A tyrosine on a helix of a tRNA-specific adenosine deaminase from unclassified Candidatus Omnitrophota marks the site for a 72-residue minibinder. Every structure and binding effect described here is predicted; no binder was made or tested.

Target sequence, possibly one domain of the enzyme: MNIAPKPDEQYMREALKEAEQALASRDRPIGAVIVNQGQIIAKAHQQVRLLRDPTAHAAIIAITQAANALQTDQMPEAVVYVTQEPCAMCAGAILLSGALRLVYGAADPKAGACGSVIDVTSNERLNRRLEIVREVLAGECYALLRKASAGVQTEI

Starting binder: PGFYLTPEEVDELVQRNPDNPPFVLRVLEVAVKEAQYAVEDAGDDEAARAEAERYVEIFQRKREAYLARLRQ

That tyrosine, Y142, meets V30, E34 and Y37 on the binder's second helix. The binder's N-terminal loop and first helix also touch the target. Each variant is built on the current lead, initially this starting design, and compared with it.

## Positions 26 and 33

Is R26->E + K33->E likely to hurt the interaction? Yes, badly, in the prediction. In the lead, the binder's R26 hydrogen-bonds to target S116, and its K33 forms a salt bridge with target E135. The variant has no reliable pose. Both charges are reversed, and a glutamate at 33 would probably repel E135.

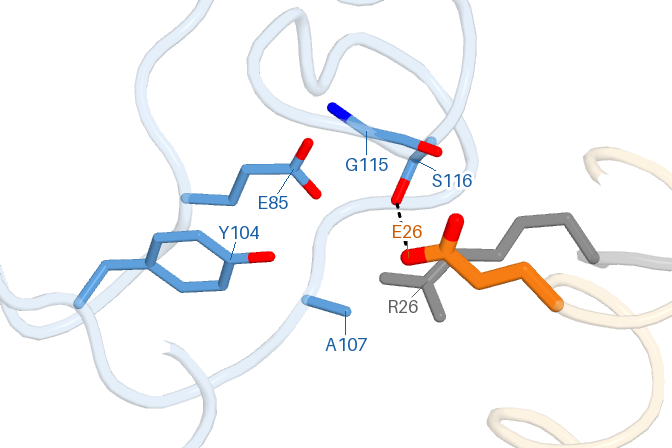
R26->E near target E85, G115 and S116, with the old side chain gray, the new one orange and target residues blue. Only one of the repeated predictions is pictured each time, with dashes for its possible hydrogen bonds; the description keeps to bonds found in a majority of the models.

## Positions 1, 23 and 30

Is P1->Q + F23->L + V30->I an upgrade? No, it is a predicted downgrade. Binder F23 rests against target S116 and V117, which the smaller leucine only grazes. I30 keeps valine's contacts with target A107 and P109 but loses Y142, and binder L5 leaves target K110. Position 1 stays marginal, so looser packing may explain the decline.

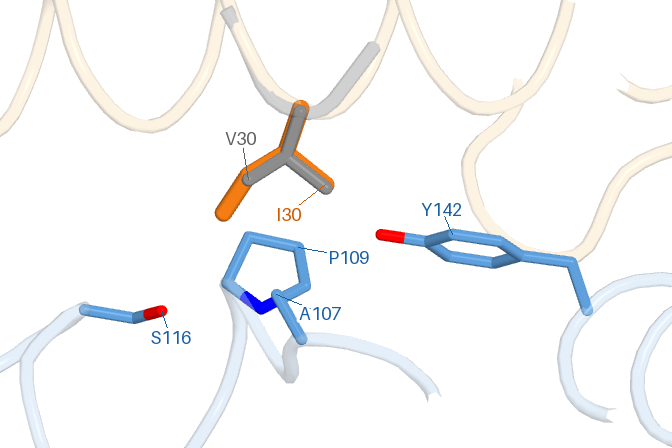
V30->I beside target A107, P109 and Y142.

## Positions 9 and 26

Is E9->D + R26->L a favourable change? No, it is computed to be strongly unfavourable, with no dependable pose. Aspartate may be too short to keep binder E9's salt bridge with target K110, and leucine cannot replace arginine's hydrogen bond to target S116.

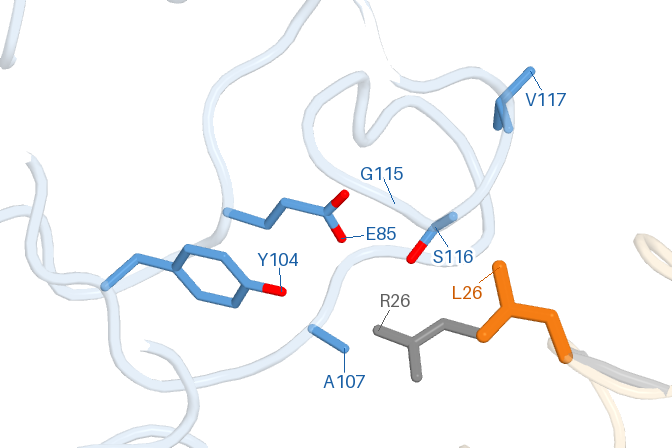
R26->L near target E85, S116 and V117, overlaid on the lead's pose.

## Positions 1 and 30

Is the P1->Q + V30->T variant expected to bind worse? Yes, worse. Binder Q1 makes no lasting contact, while T30 keeps target P109 and Y142 but loses A107. Binder R26 gains contact with target G115, and binder Y4 loses its hydrogen bond to target Q84. Threonine's hydroxyl may suit this nonpolar patch less well than valine's methyl.

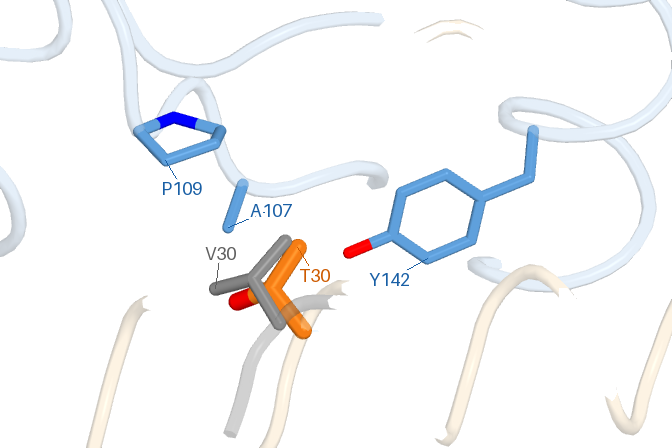
V30->T beside target A107, P109 and Y142.

## Positions 37 and 38

Is Y37->F + A38->V likely to weaken binding? Yes, the predicted loss is large, and the binder has no clear placement. In the lead, its Y37 lies over target A138, G139 and Y142, and its A38 touches target R146. The missing hydroxyl could matter, or branched valine could crowd a spot that fits alanine.

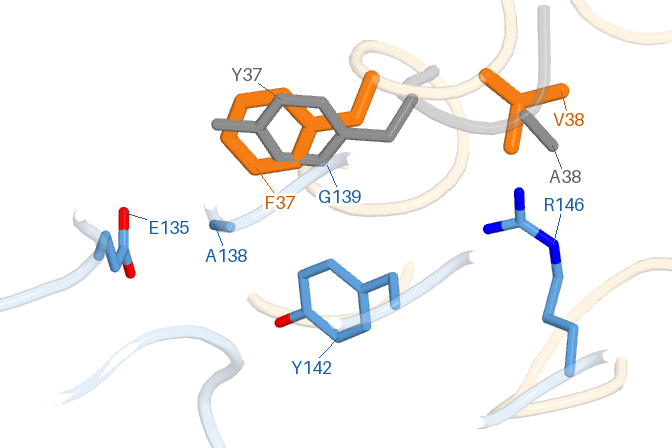
Y37->F + A38->V facing target A138, G139, Y142 and R146.

## Positions 2, 4 and 9

Does G2->D + Y4->W + E9->Q improve on the lead? No, it is a steep predicted downgrade without a trustworthy pose. Binder G2 only brushes the target, but Y4 hydrogen-bonds to target Q84 and D108. Tryptophan lacks tyrosine's hydroxyl, and neutral glutamine cannot form the salt bridge to target K110; either could contribute.

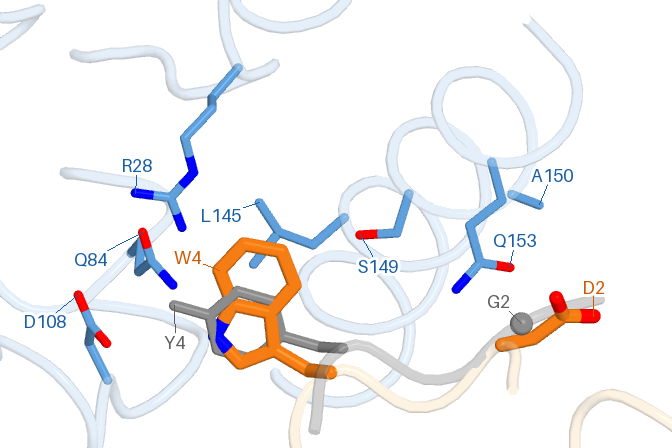
Y4->W + G2->D near target Q84, D108, L145 and A150.

## Positions 23 and 37

Would F23->L + Y37->L favour binding? No, it is modelled as very unfavourable, and no convincing complex emerges. The binder gives up its rings against target S116 and V117 and against A138, G139 and Y142. Leucine is hydrophobic too, but may cover these surfaces less well than a flat ring.

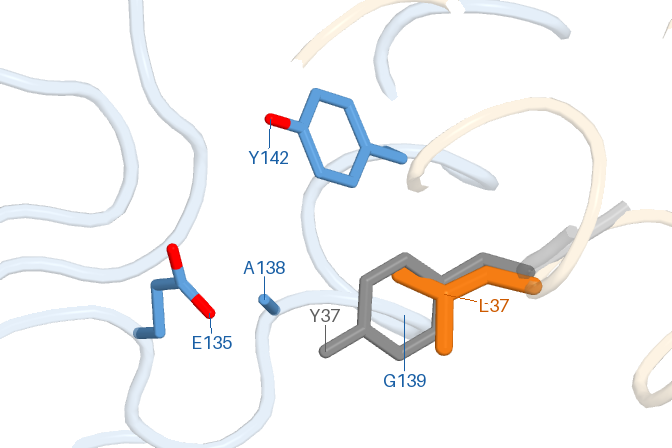
Y37->L by target A138, G139 and Y142, overlaid on the lead's pose.

## Positions 23, 33 and 38

Will F23->L + K33->I + A38->R bind worse? Yes, far worse by prediction, with its pose unresolved. Besides shrinking binder residue 23, it removes the charge that pairs with target E135 and puts an arginine beside target R146, where crowding and repulsion are plausible.

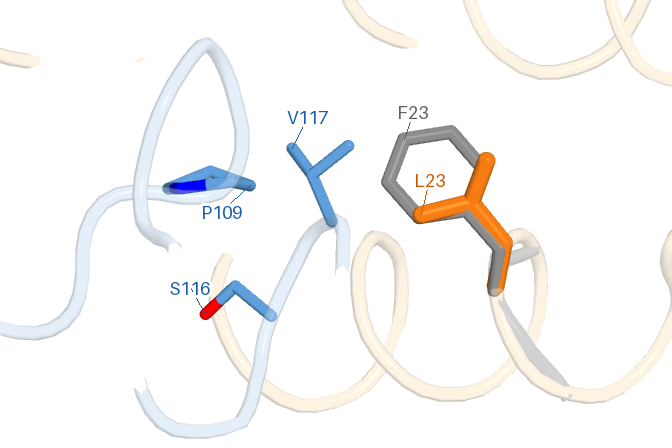
F23->L by target P109, S116 and V117, overlaid on the lead's pose.

## Positions 4 and 34

Is Y4->W + E34->D likely to harm the interaction? Yes, it is predicted to. Binder D34 keeps glutamate's contact with target Y142 and adds a salt bridge and backbone hydrogen bond with R146. Binder W4 still touches target R28 and L145, but loses K110 and the hydrogen bonds to Q84 and D108. Those losses may outweigh the new salt bridge.

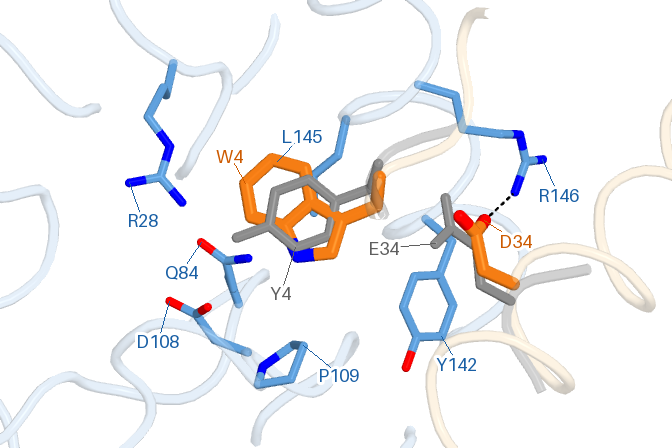
Y4->W + E34->D among target Q84, D108, Y142 and R146.

## Positions 5, 23 and 30

Is L5->W + F23->H + V30->T a step up? No, it is a big step down in the prediction, leaving no credible pose. Tryptophan may be too bulky where binder L5 meets target P109 and K110, while histidine and threonine make neighbouring nonpolar contacts more polar.

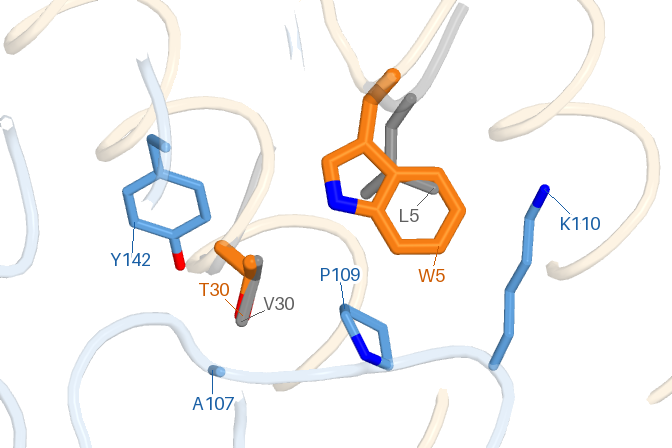
V30->T + L5->W near target A107, P109, K110 and Y142.

## Positions 23 and 30

Is F23->Y + V30->T favourable? It is predicted to be about neutral. Binder Y23 keeps the ring against target S116 and V117 and adds a hydrogen bond to the backbone of P109. T30 retains only P109, and binder Y4 loses its bond to target Q84. Gains and losses may cancel, and the lead is unchanged.

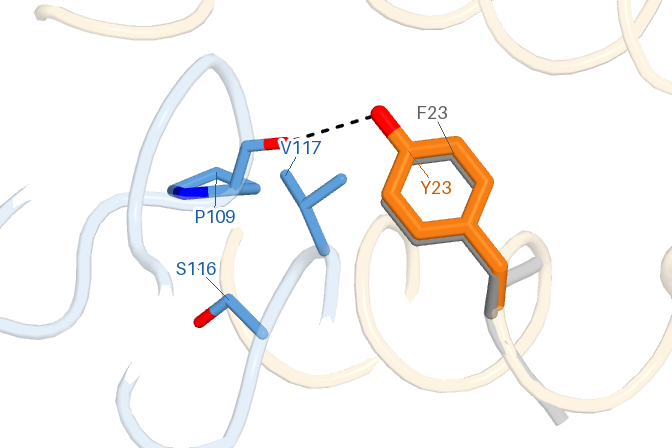
F23->Y beside target P109, S116 and V117.

## Positions 2 and 23

Is G2->P + F23->L expected to bind less well? Yes, less well. Binder P2 skims target R146 and A150 as glycine does, while L23 only brushes target P109, S116 and V117. Losing the ring's packing seems the likelier cause, although proline also stiffens the loop.

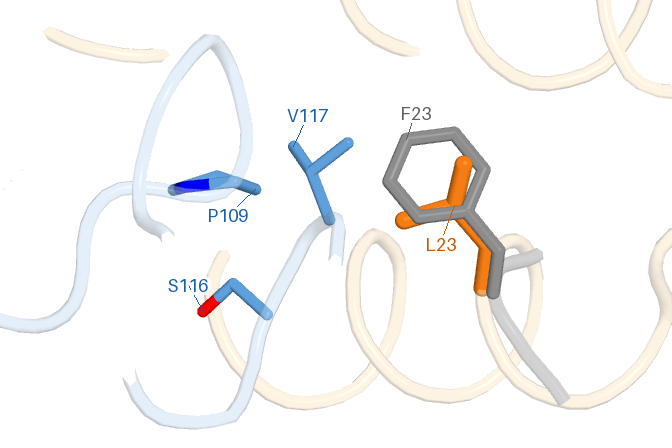
F23->L beside target P109, S116 and V117.

## Positions 23 and 34

Is F23->Y + E34->S likely to hurt binding? No, it is predicted to help, and both mutations are carried into a new lead. Binder Y23 again hydrogen-bonds to the backbone of target P109, and S34 keeps the contact with target Y142.

The binder's loop also rearranges. F3 gains a backbone hydrogen bond with target S149, while Y4 trades target R28, D108 and K110 for contact with Y142 and a hydrogen bond to the A107 backbone. The smaller serine may make room for this, but neither mutation is tested alone.

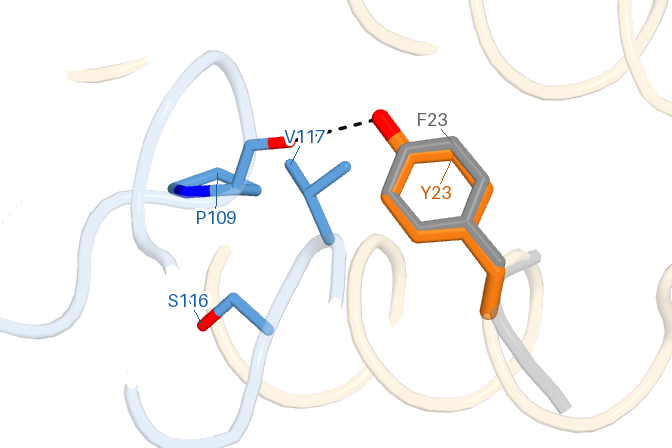
F23->Y with target P109, S116 and V117.

## Positions 3, 5 and 9

Is F3->Y + L5->N + E9->I an upgrade on this lead? No, it is a major predicted downgrade, with no settled pose. Tyrosine could in principle keep binder F3's backbone bond to target S149. More suspect are polar asparagine replacing leucine against target P109, and isoleucine removing the salt bridge to target K110.

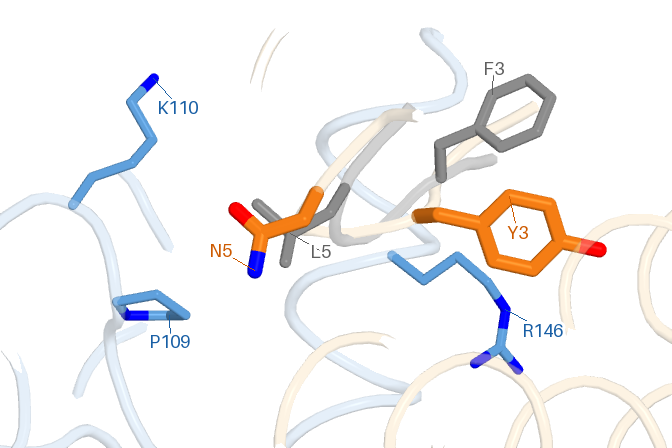
F3->Y + L5->N near target P109, K110 and R146.

## Positions 4, 57 and 60

Is Y4->N + E57->A + Q60->K a favourable change? Yes, it is computed to be favourable, and all three mutations pass into the lead. Binder N4 gives up tyrosine's contacts with target Q84, A107 and L145. It sits against Y142 and R146, hydrogen-bonding to the Y142 backbone and to R146, which suits an amide that both donates and accepts. Positions 57 and 60, on the binder's third helix, make no lasting target contact before or after, though they could contribute indirectly.

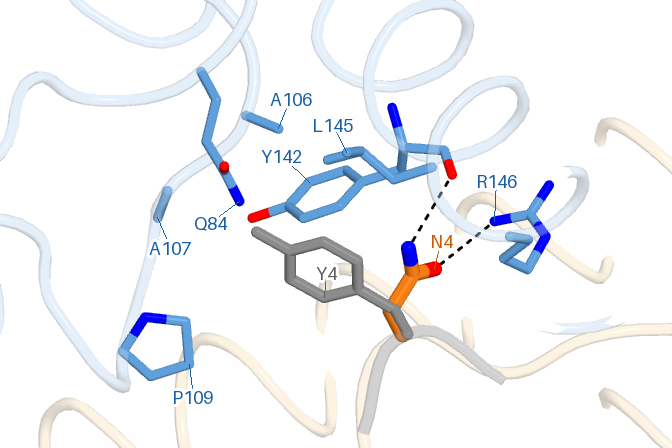
Y4->N among target Q84, A107, Y142 and R146.

## Positions 3, 26 and 38

Is F3->L + R26->I + A38->S going to bind worse? Yes, much worse in the model, which finds no reliable pose. Isoleucine cannot make binder R26's hydrogen bond to target S116. Leucine removes a ring from the binder's loop, and serine adds polarity against target R146, so the cause may be shared.

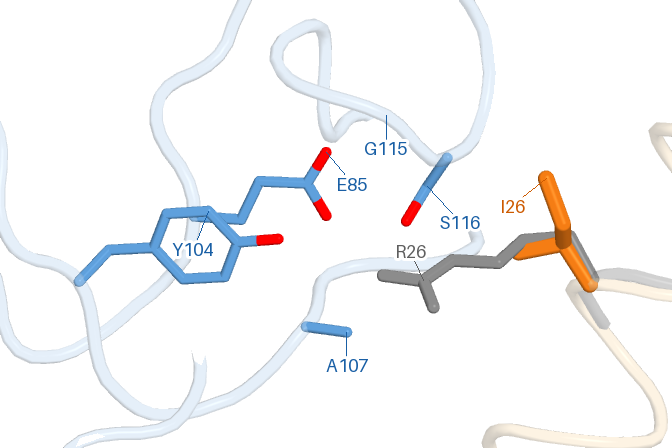
R26->I near target E85, G115 and S116, overlaid on the lead's pose.

## What this target wants

The best design carries Y4->N + F23->Y + E34->S + E57->A + Q60->K. It is predicted to bind far better than the start, with a confidently modelled interface.

Final binder: PGFNLTPEEVDELVQRNPDNPPYVLRVLEVAVKSAQYAVEDAGDDEAARAEAERYVAIFKRKREAYLARLRQ

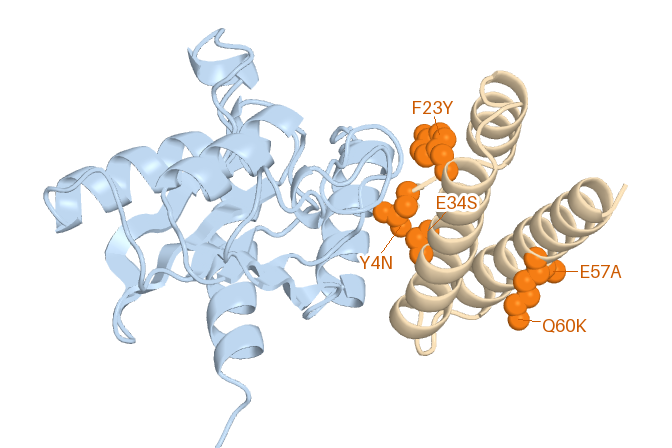
The final complex, with the target pale blue, the binder pale orange and side chains that differ from the start as orange spheres.

The predictions favour a second helix with tyrosine at 23 to cover target S116 and V117 and bond to the P109 backbone, valine at 30 against A107, P109 and Y142, and tyrosine at 37 over A138, G139 and Y142. Small side chains fit at 34 and 38. In the binder's loop, they favour leucine at 5 against target P109 and asparagine at 4 to bond with Y142 and R146.

Around this packing, binder E9, K33 and D41 pair with target K110, E135 and R146, and binder R26 bonds to target S116. D41 is never varied, and all mutations come in groups, so individual roles remain inferences. The predictions argue against removing or reversing the charges at 9, 26 and 33, leucine in place of the rings at 23 and 37, tryptophan at 4 or 5, and extra bulk at 38.